Editing a nanobody against Bartonella henselae NrdI

The starting design is a 125-residue nanobody with a glycine-rich CDR3, and it has no reliably predicted position on its target, the protein NrdI from Bartonella henselae. All structures and effects described here come from computational prediction of the interface, not from measurement.

Target sequence: MGLIVYYSSATGNTEYFVSQLDQRLFKIDKKKPSMLVDEPYVLVVPTYADGEGKMAVPKAVIRFLNEDENRKLIRGVIGGGNRNFGRYYSLASKIIAEKCFVPCLYRFELRGTEEDIICVKKGLERFWKQLV

Starting nanobody: EVQLVESGGGVVQPGRSLRLSCAASGFTISDSYMHWVRQAPGKGLEWIGNIWIEGDTDYNPSLKSLVTISRDDSTNTLYLQMNSLRAEDTAIYYCARAGGGAGYFALGGGSSVSWGKGTLVTVSS

Structure prediction before any mutation:
Amino acid sequence: MGLIVYYSSATGNTEYFVSQLDQRLFKIDKKKPSMLVDEPYVLVVPTYADGEGKMAVPKAVIRFLNEDENRKLIRGVIGGGNRNFGRYYSLASKIIAEKCFVPCLYRFELRGTEEDIICVKKGLERFWKQLV
Amino acid sequence: EVQLVESGGGVVQPGRSLRLSCAASGFTISDSYMHWVRQAPGKGLEWIGNIWIEGDTDYNPSLKSLVTISRDDSTNTLYLQMNSLRAEDTAIYYCARAGGGAGYFALGGGSSVSWGKGTLVTVSS
């Protein structure tokens, strides 16, 4: 068992997904800019798009990752998205993976399927064991 | 029937480049999430990267500067280009088709996965 840090938009899709993972959860709260974690974590993030798709990473997630202590502890990212966005599908997780030098561990649509939950639960179990 | 056949492995000297191929049959590779994975002797599986249905790629960040994944839809073939090979790159290299999802975890159970037989790359002087 390990720590999942997540952001969930008004749709609640990401919160629905992570609530099924049987992991410790830390929700990024856009009203609390000085949020710090003290252990390694996996970030679960939806793609946030304005009307043009340019704002792919939610601002609250950017602020969280701008804290050096939080940035040093990210170990991977899981993205939520919608295939109807085409090339913007799960773009937030791709941007974060590149900027933080961590793997994109999984991508799911909307609130995720039962298969998605099974894959991520098993993947996290192995992933936590590989961290030292 | 779904089949994946890797080729292009062999013995290479450190510092050289090598391109692996994965010939697919029984499905269209552009309709699936396709992955490259390797296993060094005595080690677990290490994910290299994947290519999306739309053609975008994800990579293991420790390998991103050394590898490139591409595909040729007209020949239904997946490729792995590897550069500046080192002894630690010695491994059996597999291609895989995931039934759902993209990224590192997509191969770890819970979804239908088709695997190739693998091709051995040995990096030795």

Residues are numbered sequentially along each chain, not by an antibody scheme. Each mutant is made from, and compared with, the best design so far, called the working design.

1. F105Y/A106N, in CDR3, is predicted to be tolerated but brings no gain, so the starting design stays. Both side chains become more polar, but neither version docks reliably enough for its contacts to be read.

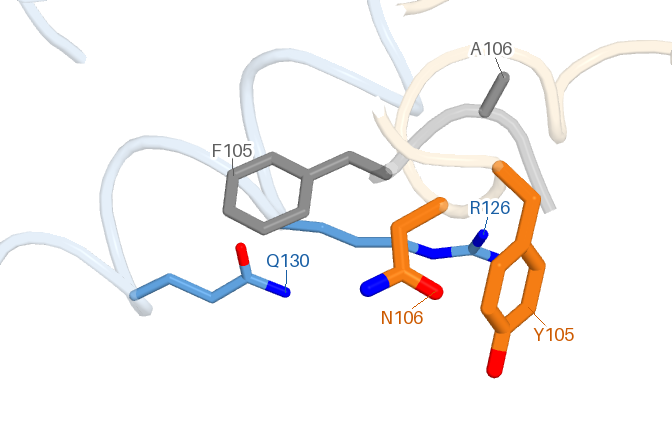
F105Y/A106N near target Arg126 and Gln130, with the old binder laid onto the new pose, old side chains gray, new ones orange and target residues blue. Dashes in these pictures mark polar contacts in a single prediction; the text goes by what most predictions agree on, which may be fewer bonds.

2. G109A leaves predicted binding about the same and is not kept. With or without this extra methyl group in CDR3, the nanobody's placement is uncertain.

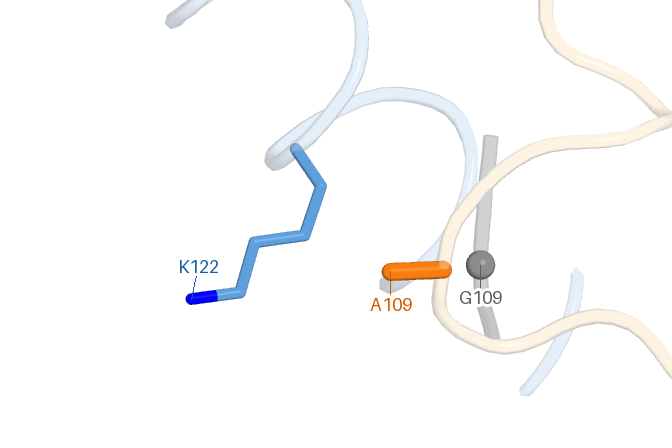
G109A beside target Lys122.

3. Y104W/G110Y gives a poorer predicted binder and is dropped. Both edits add aromatic bulk to CDR3, but there is no dependable pose to explain the loss, and neither can be singled out.

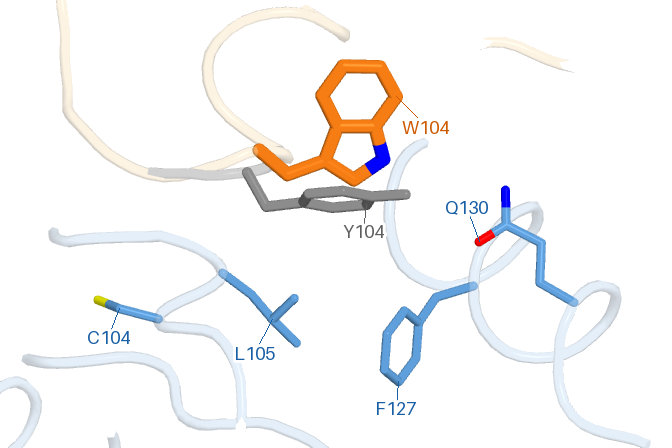
Y104W with target Cys104, Leu105, Phe127 and Gln130.

4. G100Y is predicted to be damaging and is set aside. A large ring replaces a flexible CDR3 glycine, but with the docking still unresolved, the cause is unclear.

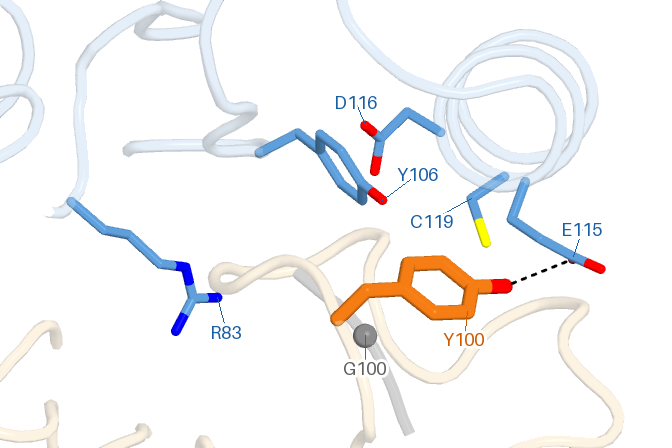
G100Y with target Tyr106, Glu115, Asp116 and Cys119.

5. F105L makes a far better predicted binder and becomes the working design. The nanobody now takes a definite pose, with its Leu105 nestled among target Ile78, Leu105 and Tyr106 and the helix residues Val120, Gly123 and Leu124. Its main chain also hydrogen-bonds to that of target Leu105. A branched aliphatic side chain seems to fit this hydrophobic pocket in a way that phenylalanine and tyrosine rings do not.

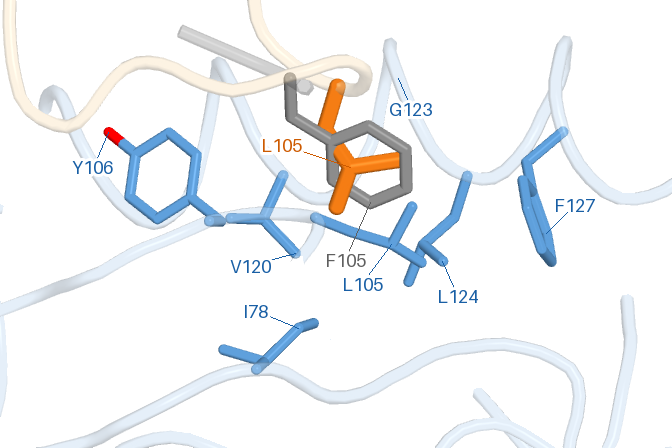
F105L among target Ile78, Leu105, Tyr106, Val120, Gly123, Leu124 and Phe127.

6. D58N/G108L is predicted to be advantageous, and both edits are carried forward. In CDR3, Gly108 only grazes the target helix, whereas Leu108 rests against its Gly123, Arg126 and Phe127 and makes a backbone hydrogen bond to Arg126. In CDR2, Asn58 keeps the aspartate's hydrogen bond to the target Cys104 backbone but loses contact with Pro103. Binder Asp56 also gains a salt bridge to target Lys94. The wider hydrophobic contact is a plausible cause, though this mutant cannot separate the edits.

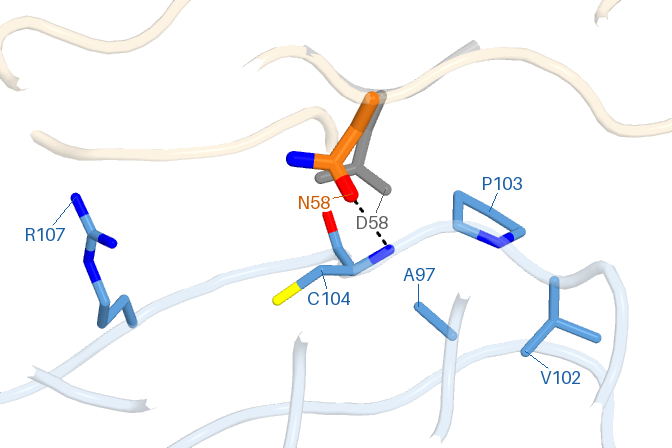
D58N with target Val102, Pro103, Cys104 and Arg107.

7. L108S yields a far poorer predicted binder, so leucine stays. Serine hydrogen-bonds to target Arg126 and touches Lys122, but gives up the packing against Gly123 and Phe127. The salt bridge from binder Asp56 to target Lys94 also goes. This single edit suggests that position 108 needs nonpolar bulk, which a hydrogen bond cannot replace.

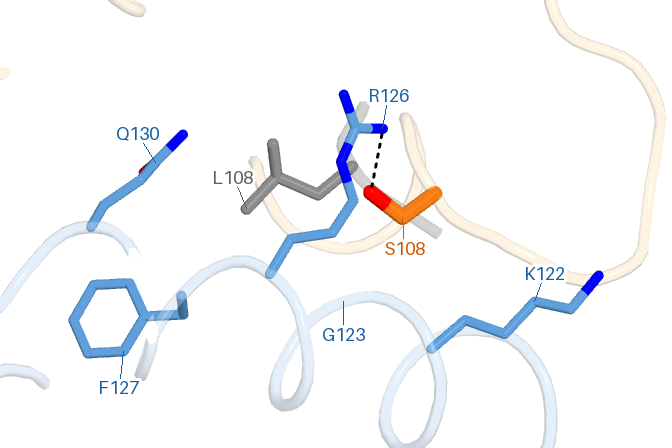
L108S with target Lys122, Gly123, Arg126 and Phe127.

8. L105F, a return to the starting residue, is predicted to be severely damaging and is rejected. Phenylalanine retains the leucine's partners and adds target Val120, so the local contacts do not explain the loss. Farther away, binder Trp47 leaves target Pro103, and binder Glu54 loses its salt bridge to target Arg107. The pocket may accept the ring only at the cost of the fit elsewhere.

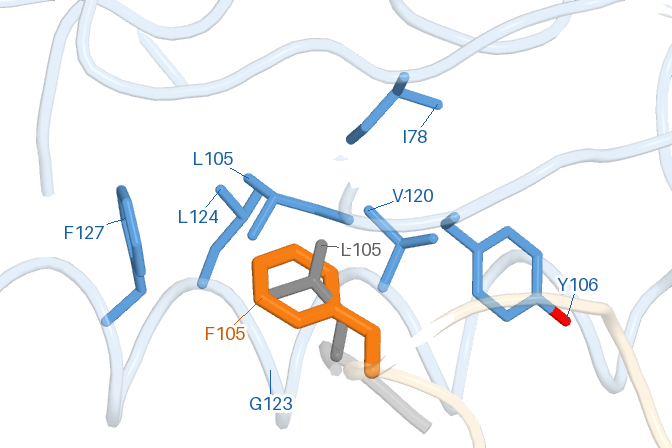
L105F among target Ile78, Leu105, Tyr106, Val120, Leu124 and Phe127.

9. A102G produces a better predicted binder and joins the working design. Alanine and glycine alike only brush target Leu105, Tyr106 and Arg107 from this CDR3 position. The gains are elsewhere: the binder's Gly101 backbone hydrogen-bonds to target Tyr106, its Tyr33 bonds to target Arg83, and its Glu54 meets target Tyr89. Removing the methyl group probably gives the loop room or freedom to settle.

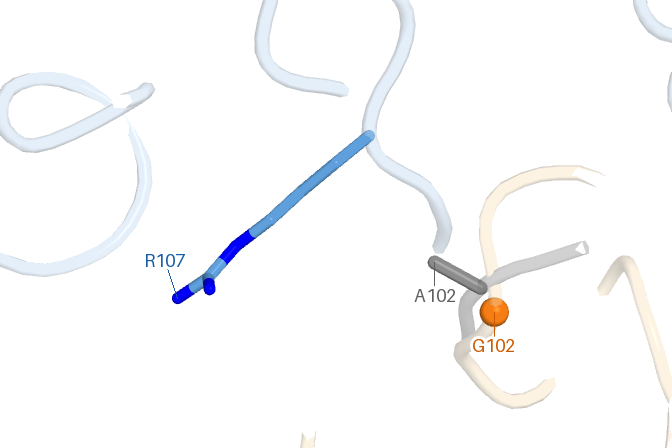
A102G beside target Arg107.

10. G109A, now in a docked loop, is predicted to be neutral and is not adopted. Where glycine skims the target helix, alanine touches its Cys119 and makes a backbone hydrogen bond to Arg126. Binder Glu54 meanwhile loses contact with target Tyr89, which may offset these small gains.

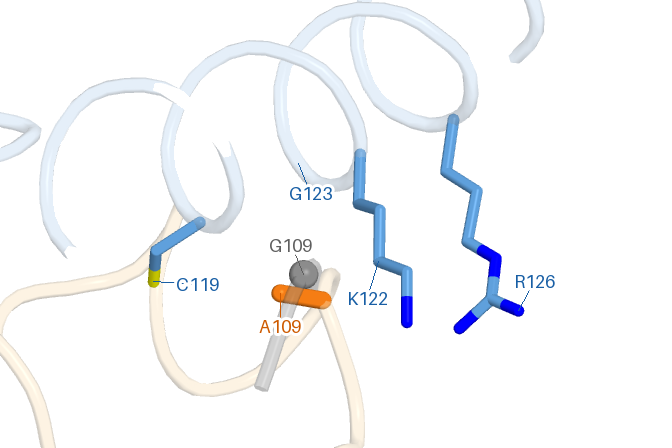
G109A with target Cys119, Lys122, Gly123 and Arg126.

11. With G101Y, the nanobody is a much poorer predicted binder, and glycine is retained. Tyrosine lies against target Tyr106, Glu115 and Cys119, but the glycine's hydrogen bonds to Tyr106 and the Arg107 main chain disappear. So does the salt bridge from binder Glu54 to target Arg107. A large side chain apparently keeps this stretch of CDR3 backbone from approaching the target.

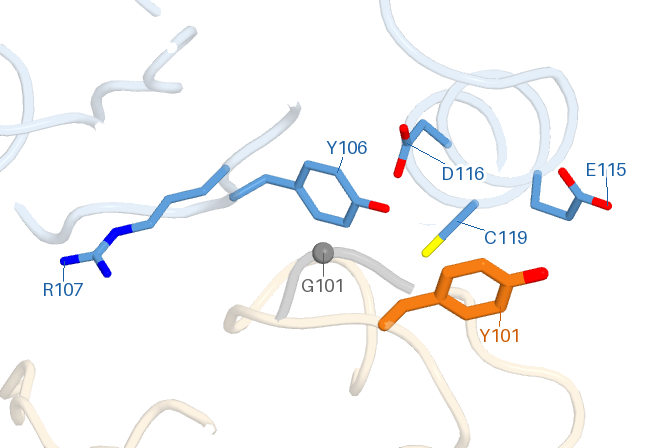
G101Y with target Tyr106, Arg107, Glu115 and Cys119.

12. W52Y/Y104Q is predicted to be damaging, and neither edit is kept. In CDR2, Trp52 spans target Cys104, Tyr106 and Arg107, while tyrosine reaches only Arg107. In CDR3, Gln104 preserves the hydrogen bonds to target Gln130 and the Leu105 backbone but no longer packs against that leucine. Both edits remove aromatic surface, and either could be responsible.

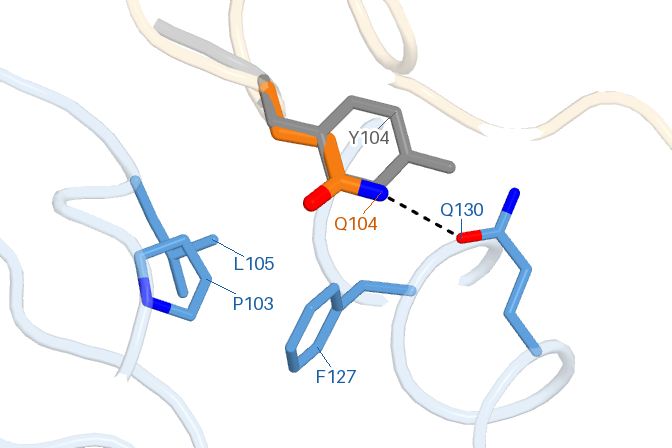
Y104Q with target Pro103, Leu105, Phe127 and Gln130.

13. G100P is predicted to be slightly advantageous and enters the working design. Glycine makes little contact here, whereas proline sits against target Glu115 and Cys119. The backbone hydrogen bond to target Tyr106 passes from binder Gly101 to Pro100. The small gain may reflect compact packing or a stiffer loop.

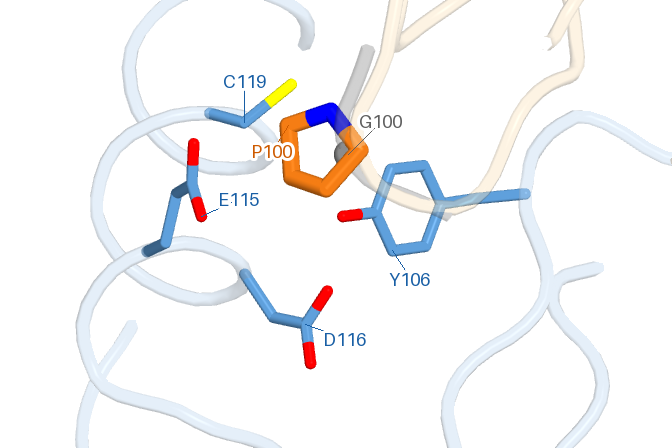
G100P with target Tyr106, Glu115, Asp116 and Cys119.

14. P100R gives a slightly poorer predicted binder, so proline remains. Arginine keeps the backbone bond to target Tyr106, hydrogen-bonds to Thr113 and forms salt bridges with Glu115 and Asp116. However, it loses the Cys119 contact, and binder Trp52 comes off target Tyr106. The charge suits this acidic patch, but perhaps does not repay the cost of ordering a long side chain.

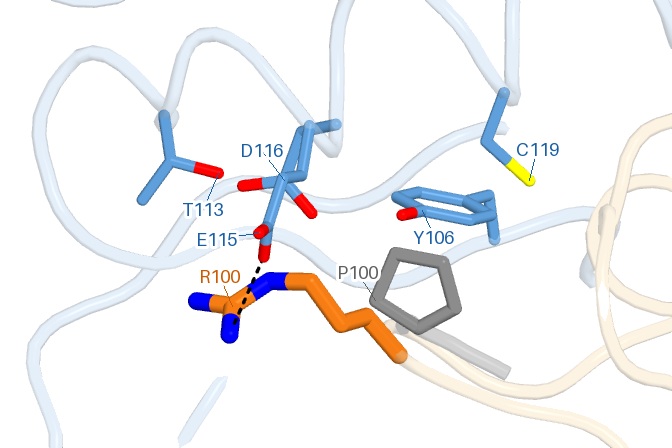
P100R with target Tyr106, Thr113, Glu115, Asp116 and Cys119.

15. G109A, this time with binder Pro100 present, is predicted to be tolerated without benefit and is left out. Alanine turns the glycine's glancing approach into packing against target Cys119 and Lys122, with a backbone bond to Arg126. In exchange, binder Gly101 loses its main-chain bond to target Arg107. Contacts seem to be redistributed along the loop with no net gain.

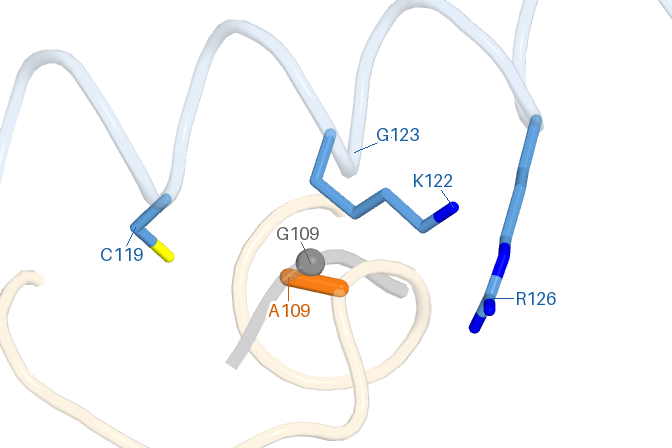
G109A near target Cys119, Lys122, Gly123 and Arg126.

16. P100H results in a poorer predicted binder and is discarded. Histidine keeps the proline's packing partners and hydrogen-bonds to target Tyr106, Glu115 and Asp116. Yet binder Gly101 loses its bond to target Arg107, binder Ala106 leaves target Tyr106, and the salt bridge to target Lys94 breaks. As with arginine, a larger residue appears to gain local polar contacts at the expense of others.

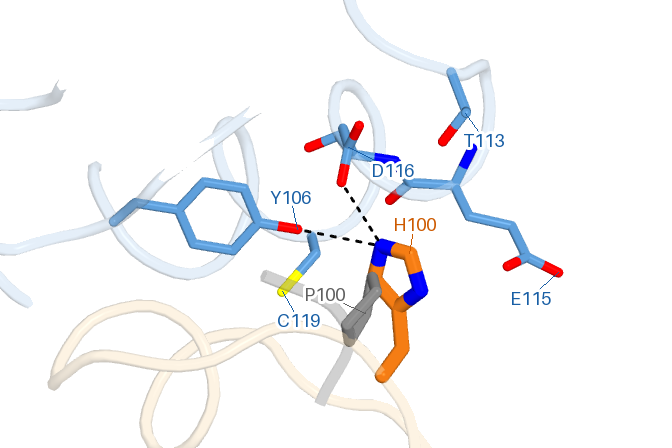
P100H with target Tyr106, Glu115, Asp116 and Cys119.

17. W52Y on its own is predicted to be damaging, and tryptophan stays. Tyrosine still touches target Cys104 and Arg107 and adds a hydrogen bond to the Cys104 backbone, but it misses Tyr106. Binder Asp56 also loses its salt bridge to target Lys94. The broader indole seems to cover this surface better, which could account for some or all of the loss in mutant 12.

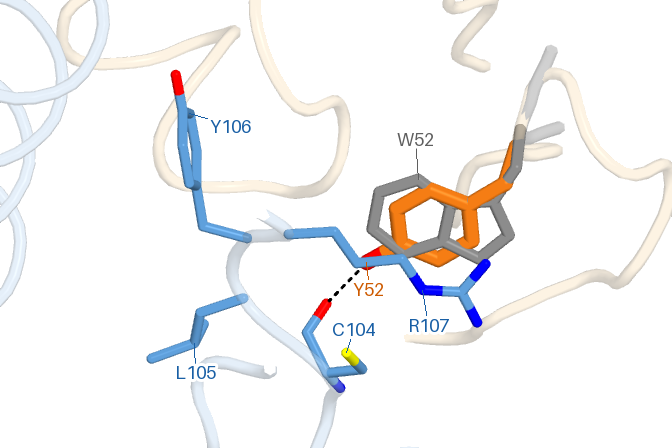
W52Y with target Cys104, Leu105, Tyr106 and Arg107.

18. G102W makes a far poorer predicted binder and is not taken up. Tryptophan presses against target Cys104 through Arg107, where glycine makes scarcely any contact, and the nanobody shifts position. Binder Trp52 is displaced from target Cys104, Tyr106 and Arg107. Together with the preference for glycine over alanine, this suggests there is little room for a side chain here.

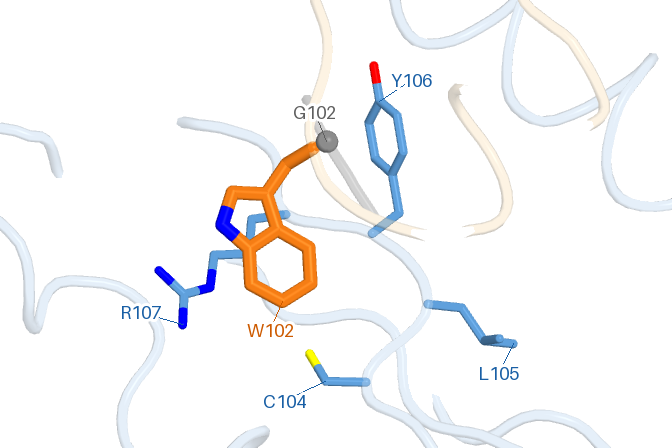
G102W with target Cys104, Leu105, Tyr106 and Arg107.

The best design overall is mutant 13, which carries D58N/G100P/A102G/F105L/G108L. It is a far better predicted binder than the start, and its interface is modelled with confidence.

Final sequence: EVQLVESGGGVVQPGRSLRLSCAASGFTISDSYMHWVRQAPGKGLEWIGNIWIEGDTNYNPSLKSLVTISRDDSTNTLYLQMNSLRAEDTAIYYCARAGPGGGYLALLGGSSVSWGKGTLVTVSS

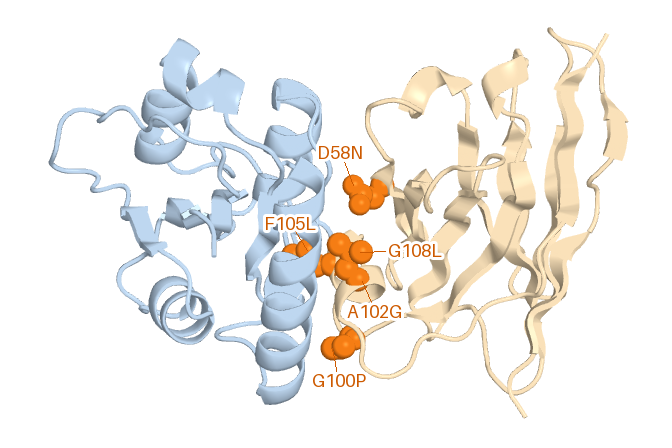
The whole final complex, with the target pale blue, the binder pale orange and the side chains that differ from the start as orange spheres.

Against this target, the predictions favor a hydrophobic CDR3 anchor combined with backbone pairing. Binder position 105 wants leucine for the pocket around target Ile78, Leu124 and Phe127, and position 108 wants a nonpolar side chain such as leucine against the adjoining helix. The main chains of binder Gly101, Tyr104 and Leu105 bond to the target's Leu105 to Arg107 segment, and the loop fares best with glycine at 101 and 102 and, by a small margin, proline at 100.

In CDR2, the predictions favor tryptophan at 52. The modelled interface also pairs binder Glu54 and Asp56 with the target's basic Arg83, Lys94 and Arg107, and sets framework Trp47 and Pro61 against target Pro103, although these binder positions are not varied. The choices to avoid are phenylalanine at 105, a small polar residue at 108, tyrosine at 52 and bulky side chains at 100 to 102, even where they add contacts of their own.